The surface this antibody Fv covers on its target, a PqqD family protein from Eubacteriales, runs from a group of strands and loops across to a neighbouring helical face. The heavy chain lies mainly over the strands and loops, while the light chain follows a strand edge and reaches the helices. However plausible they seem, all the structures and binding effects described here are computed, not measured.

The target sequence is: MQIKPGFAMRKIAGSNIVVPVGAASSDFNGMITLNDTGAFLWNCFLQPTTEAQVVEALMNEYEVERQRAAADVAHFAALLRENDLLAE

The starting Fv is: VH: DVQLVESGGGLVQPGGSRKLSCAASGFTFSDYMMHWVRQAPEMGLEWVAYILDDGSITYYGDTVKGRFTISRDNPKNTLFLQMTSLRSEDTAMYYCARHIDDPDLARGDMDYWGQGTSVTVSS VL: NIMLTQSPSSLAVSAGERVTMSCKSTQSLLLFGSDTNLLAWYQQKPGQSPKLLIYWASTRYSGVPDRFTGSGSGTDFTLTINSVQPEDLAVYYCHQNLRGFTFGGGTKLEIK

Here is the predicted structure of the unmutated complex.
Amino acid sequence: MQIKPGFAMRKIAGSNIVVPVGAASSDFNGMITLNDTGAFLWNCFLQPTTEAQVVEALMNEYEVERQRAAADVAHFAALLRENDLLAE
Amino acid sequence: DVQLVESGGGLVQPGGSRKLSCAASGFTFSDYMMHWVRQAPEMGLEWVAYILDDGSITYYGDTVKGRFTISRDNPKNTLFLQMTSLRSEDTAMYYCARHIDDPDLARGDMDYWGQGTSVTVSS
Amino acid sequence: NIMLTQSPSSLAVSAGERVTMSCKSTQSLLLFGSDTNLLAWYQQKPGQSPKLLIYWASTRYSGVPDRFTGSGSGTDFTLTINSVQPEDLAVYYCHQNLRGFTFGGGTKLEIK
Repeated sequence: MQIKPGFAMRKIAGSNIVVPVGAASSDFNGMITLNDTGAFLWNCFLQPTTEAQVVEALMNEYEVERQRAAADVAHFAALLRENDLLAE
Repeated sequence: DVQLVESGGGLVQPGGSRKLSCAASGFTFSDYMMHWVRQAPEMGLEWVAYILDDGSITYYGDTVKGRFTISRDNPKNTLFLQMTSLRSEDTAMYYCARHIDDPDLARGDMDYWGQGTSVTVSS
Repeated sequence: NIMLTQSPSSLAVSAGERVTMSCKSTQSLLLFGSDTNLLAWYQQKPGQSPKLLIYWASTRYSGVPDRFTGSGSGTDFTLTINSVQPEDLAVYYCHQNLRGFTFGGGTKLEIK
């Protein structure tokens, strides 16, 4: 699974803002705001990956138990799918 | 003493064009993201457009995308809205608004608004 | 797109009464991984431009009287005015900036 192409993320005043660029700007009707954890997960999904691999990455970056990390990653992946941002 | 003053409104024919300006003072304009928001007579608020502090990224509401262009001239402390292919439903008061830039607020909202400039598209 | 529904569309109360108005979102406004909801409340008095009252669902903007209280989380939000004053006659709008920018339809408050 991987985030679809055509998005850029920029940190502004402590927020991370995801916007469509190029061809995606004609199809995507949203600007997405993420905190630092969300931005970390966004970057994990920029390359082909699995939820299990992203769970390992999150646990390596943060002090979090596996069950909570898995729940957070599943929740973030669901947000990506809900917004049609994820290529399976 | 933050101040935003819109200008350039008036009467325009359907299919016509109009360029709005917003003059900023009392703050460092180039540090702030900016918005245009409109309000049709006796109606609610509708967000129109957004531009980053350096002008590098713009974003538009569905009802204006492809017809309106937001831009800024940071040396002149001025925000613009170029409107084309105007329709009767574009008749509104147009406000410019500053997006709050506070490291502690991270993602605030629109803290200062201008008085607005009126655009009437005759039908 | 995130839609915001405000209720009631209008209400009238006497000065000194407590007023509550609702804003409901079609999607959670909670910033991922935090307790912060990206919802704001605006006051627009007759003939004036909107003014920011509340951001992050419950934080008063500078200079806003403490009779204005924002509450709620996720999809359900409330603005409360604990003792309405005559100068509170206005339309109140909620606004989200989690994904894009969306205003609610407004609640008109009148003072009897």

Numbering is sequential along each chain. Binder residues are marked heavy-chain or light-chain, and unmarked residues belong to the target. Each mutant is compared with the template, the best design so far.

Following light-chain Phe101→His, the complex shows impaired predicted binding. In the template, this CDR-L3 phenylalanine rests against Met31, a favourable pairing of aromatic ring and thioether. The mutant cannot be placed reliably on the target, so its contacts are unknown, though a smaller, more polar ring may suit methionine less well. The phenylalanine stays.

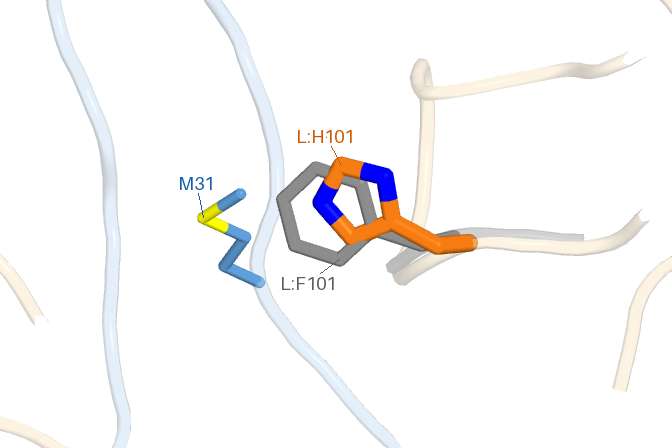
Light-chain Phe101→His beside Met31, with the old side chain in gray, the new one in orange and the target in blue. These views use one predicted model apiece and draw its polar contacts as dashes; the text follows the consensus of the predictions, so the two can differ.

Our model suggests that light-chain Gln27→Phe together with light-chain Arg99→Ser greatly enhances recognition of the target. In CDR-L1, the glutamine has no lasting partner, whereas the phenylalanine lies against His75, Ala78 and Leu79, and neighbouring light-chain Ser28 gains a backbone hydrogen bond to His75. In CDR-L3, serine gives up arginine's packing against Asn83 but still hydrogen-bonds to it. Covering a largely nonpolar stretch of helix is a plausible source of the gain, although neither swap is tested alone. Both enter the template.

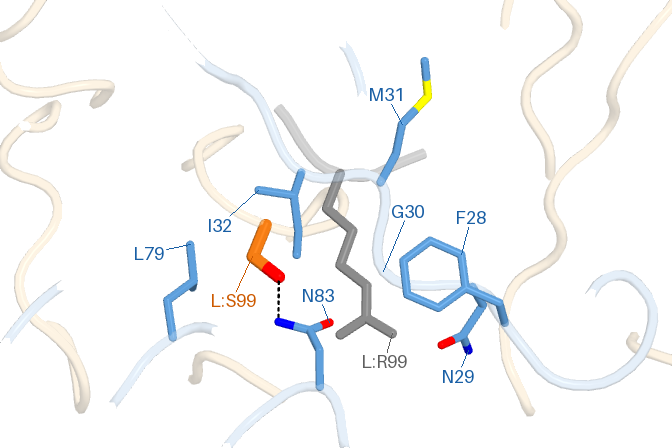
Light-chain Arg99→Ser among target residues including Asn29, Met31, Leu79 and Asn83.

Against the target, the heavy-chain Leu52→Trp form is predicted to perform far worse than the template. The CDR-H2 leucine touches Ile12 and Ile17, and tryptophan keeps both while adding Arg10. Elsewhere, heavy-chain Tyr59 leaves Phe28 and light-chain Ser34 loses its backbone hydrogen bond to Arg68. Other contacts form, but the bulky indole may shift the Fv into a poorer overall fit. The leucine is retained.

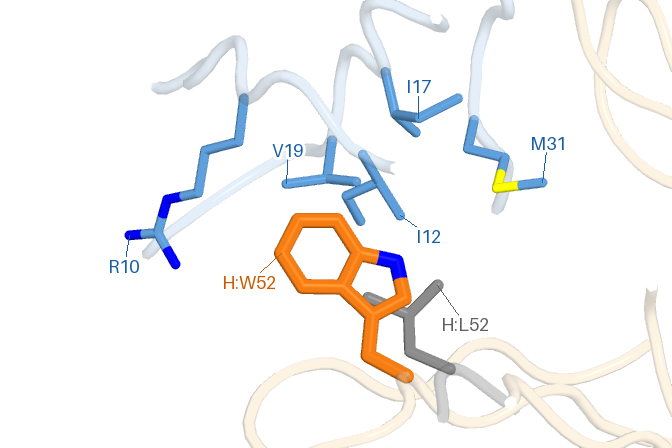
Heavy-chain Leu52→Trp with Arg10, Ile12, Ile17, Val19 and Met31.

Modelling heavy-chain Arg107→Leu suggests much better binding to the target. This CDR-H3 position exchanges contact with Met31 for contact with Thr33. Heavy-chain Met33 now meets the target's Met31, and heavy-chain Tyr50 hydrogen-bonds to the Gly30 backbone, while a few other contacts lapse. A compact nonpolar side chain is probably easier to bury against this uncharged patch than a long, charged one. The swap is carried forward.

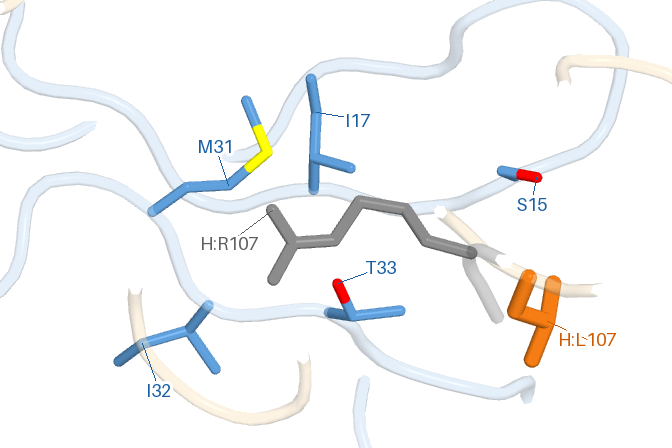
Heavy-chain Arg107→Leu with Ser15, Ile17, Met31, Ile32 and Thr33.

As a result of light-chain Phe32→Leu, predicted affinity toward the target falls. The CDR-L1 ring sits between the helices, among Leu34, Gly38, Leu41, His75, Phe76 and Leu79. Leucine preserves the backbone hydrogen bond to Asn35 and picks up Thr37 and Asp72, but no longer reaches Leu34, Gly38 or Leu79. It seems to fill this hydrophobic pocket less completely, and the template keeps its ring.

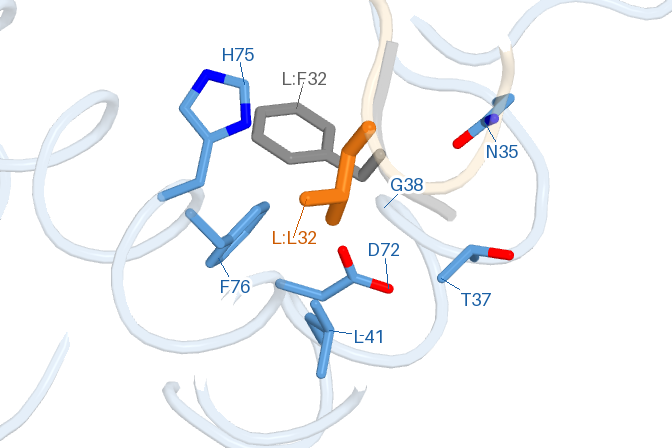
Light-chain Phe32→Leu among target residues including Gly38, Leu41, His75 and Phe76.

Following light-chain Gly100→Leu, the modelled complex shows severely impaired binding. Both versions of this CDR-L3 residue pair with Met31, backbone to backbone, and leucine adds packing against Asn29, Gly30 and Met31. However, heavy-chain Tyr50 loses Gly30 and heavy-chain Met33 loses Met31, as other heavy-chain contacts form on the same loop. A side chain here appears to disturb how the two chains share that loop, so glycine remains.

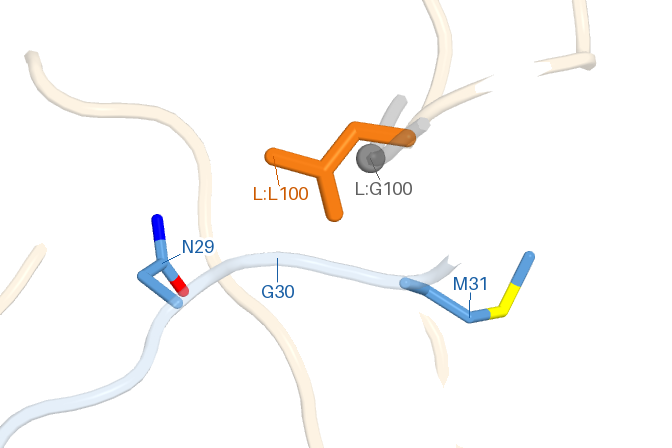
Light-chain Gly100→Leu beside Asn29, Gly30 and Met31.

Our model suggests that heavy-chain Asp53→Glu has little effect on recognition of the target. The CDR-H2 aspartate only grazes Ile12, while the longer glutamate forms a salt bridge with Arg10. The cost of desolvating and ordering a flexible side chain may cancel the benefit of the ion pair. The template is unchanged.

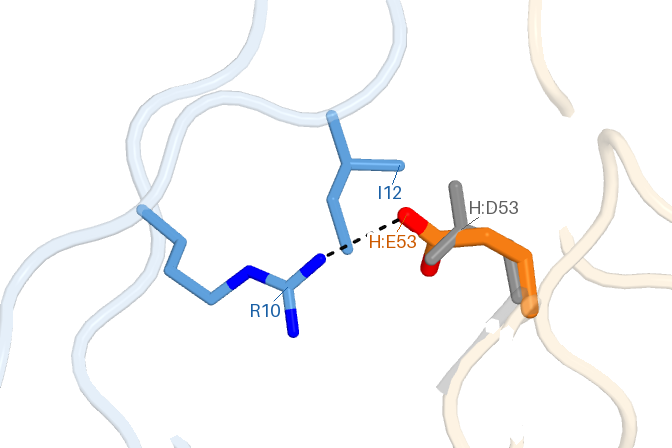
Heavy-chain Asp53→Glu with Arg10 and Ile12.

The form combining heavy-chain Pro103→Leu with light-chain Phe32→Leu is expected to perform far worse against the target than the template. The CDR-H3 proline brushes Ala13, and its replacement finds no stable partner. The light-chain leucine again misses Leu34, Gly38 and Leu79. Because the pair fares worse than the light-chain swap alone, removing proline probably adds a penalty, perhaps by loosening its loop. Neither swap is kept.

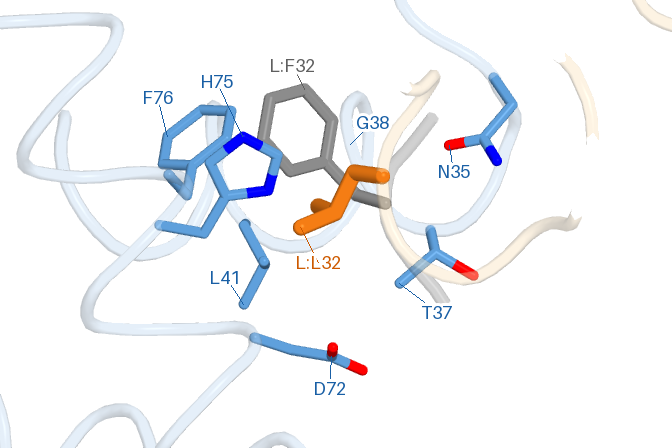
The light-chain Phe32→Leu swap of the double mutant, with target residues including Asn35, Leu41, His75 and Phe76.

Evaluating light-chain Gly33→Asp yields a prediction of better binding. The CDR-L1 glycine makes only glancing contact with Thr37, Arg68 and Asp72. Aspartate settles against Thr37 and Val64, and its backbone hydrogen-bonds to Asp72, while light-chain Leu30 gains a backbone hydrogen bond to His75. With acidic Asp72 so near, the benefit more likely comes from packing and a steadier loop than from charge. This mutant becomes the template.

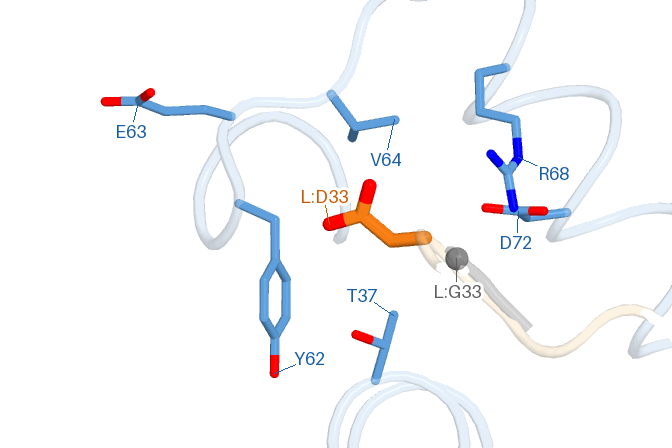
Light-chain Gly33→Asp among target residues including Thr37, Val64, Arg68 and Asp72.

As a result of heavy-chain Tyr50→Phe and heavy-chain Leu52→Ile, computed affinity declines. Phenylalanine still touches Met31 but lacks the hydroxyl that bonds to the Gly30 backbone. Isoleucine contacts Ile12 in place of Arg10, which also loses its salt bridge with heavy-chain Asp54 and its hydrogen bond with heavy-chain Ser56. Either CDR-H2 swap could be responsible, and both are set aside.

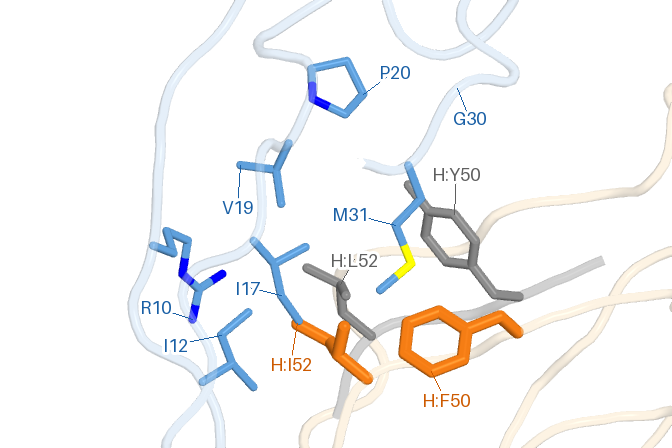
Heavy-chain Tyr50→Phe and Leu52→Ile with target residues including Arg10, Ile12, Gly30 and Met31.

Following heavy-chain Asp101→Glu and light-chain Leu38→Lys, the complex is predicted to bind much more weakly. Glutamate keeps the CDR-H3 contact with Ala13 and adds a hydrogen bond to Ser15. Lysine scarcely reaches Thr33, against which the CDR-L1 leucine nestles, and heavy-chain Tyr50 loses its hold on Gly30. Replacing nonpolar packing with a charge may be costly, but the two effects cannot be separated. The template stands.

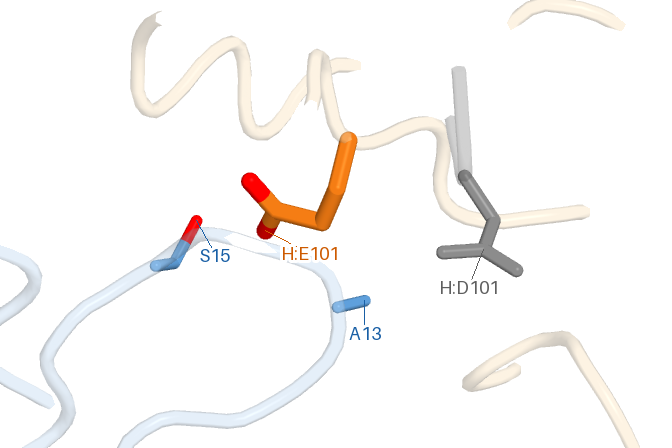
Heavy-chain Asp101→Glu with Ala13 and Ser15, the old binder laid onto the new pose.

Our model suggests that heavy-chain Asp53→Asn leaves recognition essentially unaffected. Aspartate skims Arg10 in the current template, and asparagine skims Ile12. Taken with the glutamate mutant, this implies a peripheral position where charge matters little. The swap is not adopted.

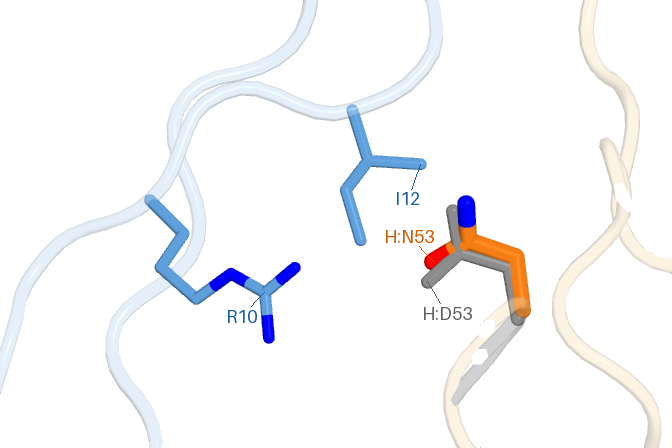
Heavy-chain Asp53→Asn with Arg10 and Ile12.

Against the target, the light-chain Leu98→Lys form is computed to perform worse than the template. The CDR-L3 backbone still pairs with that of Thr33, but packing against Leu79 gives way to a hydrogen bond with His75. Light-chain Ser28 and Leu30 both lose their backbone bonds to that histidine, so lysine may be competing with CDR-L1 as well as giving up a hydrophobic contact. Leucine stays.

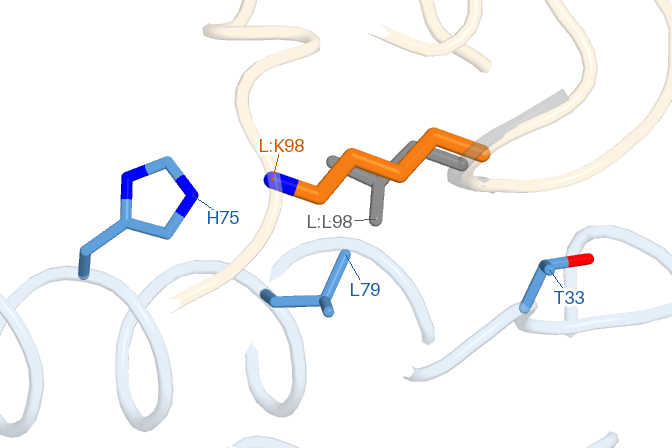
Light-chain Leu98→Lys with Thr33, His75 and Leu79.

Modelling light-chain Leu98→Asn suggests far poorer binding. Asparagine is close to leucine in size, but its polar amide is presumably a poor partner for Leu79. No dependable arrangement of the complex emerges, so contacts cannot confirm this reading. The swap is dropped.

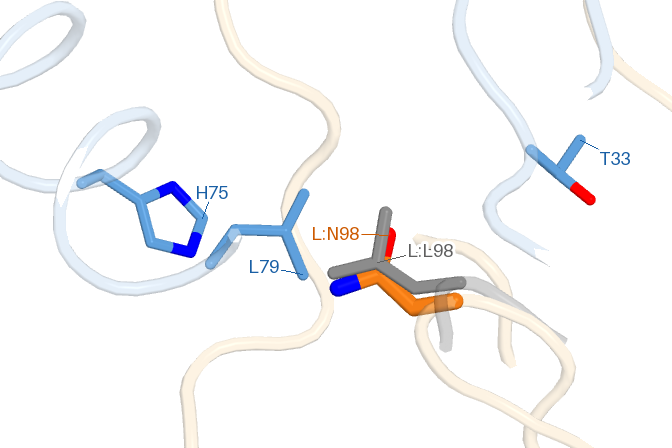
Light-chain Leu98→Asn laid onto the template's pose, with Thr33, His75 and Leu79.

As a result of light-chain Leu98→Trp, predicted affinity drops sharply. Tryptophan retains the Thr33 backbone pairing and the Leu79 contact, adds a hydrogen bond to the Thr33 backbone, and leans on His75. Yet light-chain Phe32 loses Leu79 and light-chain Leu30 loses its bond to His75, suggesting that the indole crowds CDR-L1. The template keeps leucine, which appears to offer both suitable size and nonpolar character.

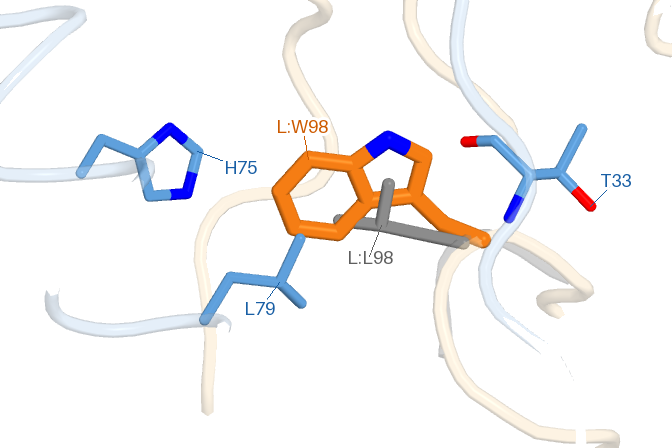
Light-chain Leu98→Trp with Thr33, His75 and Leu79.

The best design overall carries heavy-chain Arg107→Leu with light-chain Gln27→Phe, Gly33→Asp and Arg99→Ser. Its interface is modelled with confidence, and it is predicted to bind far better than the starting Fv.

Its sequence is: VH: DVQLVESGGGLVQPGGSRKLSCAASGFTFSDYMMHWVRQAPEMGLEWVAYILDDGSITYYGDTVKGRFTISRDNPKNTLFLQMTSLRSEDTAMYYCARHIDDPDLALGDMDYWGQGTSVTVSS VL: NIMLTQSPSSLAVSAGERVTMSCKSTFSLLLFDSDTNLLAWYQQKPGQSPKLLIYWASTRYSGVPDRFTGSGSGTDFTLTINSVQPEDLAVYYCHQNLSGFTFGGGTKLEIK

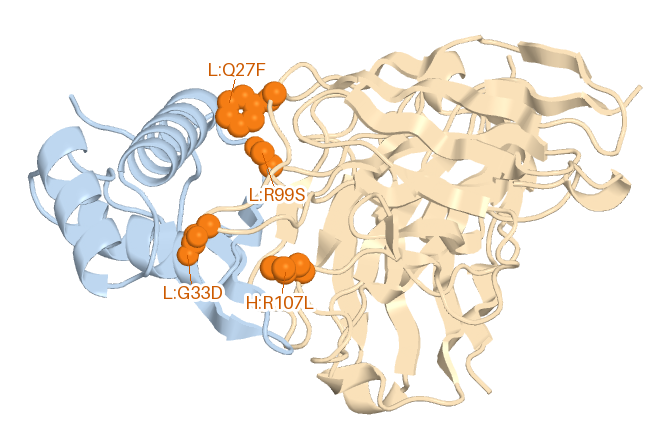
The whole final complex, with the target in pale blue, the binder in pale orange and the side chains that differ from the start as orange spheres.

On this target's helical face, the predictions favour an aromatic ring at light-chain 32 to fill the pocket, and aspartate over glycine at light-chain 33. They also favour phenylalanine at light-chain 27, lying over His75, Ala78 and Leu79, in combination with serine at light-chain 99. Along the edge from Met31 to Thr33, they prefer backbone pairing through light-chain Leu98 and Gly100, flanked by nonpolar light-chain Phe101 and heavy-chain Leu107. Less certainly, they support keeping light-chain Leu38, the hydroxyl of heavy-chain Tyr50 and the polar contacts of heavy-chain Asp54 and Ser56 with Arg10, while heavy-chain 53 tolerates conservative change.

The predictions argue against polar or charged replacements for the side chains that cover Met31 and Leu79, and against extra bulk at heavy-chain 52, light-chain 98 or light-chain 100, where a larger residue gains contacts of its own while established ones elsewhere are lost.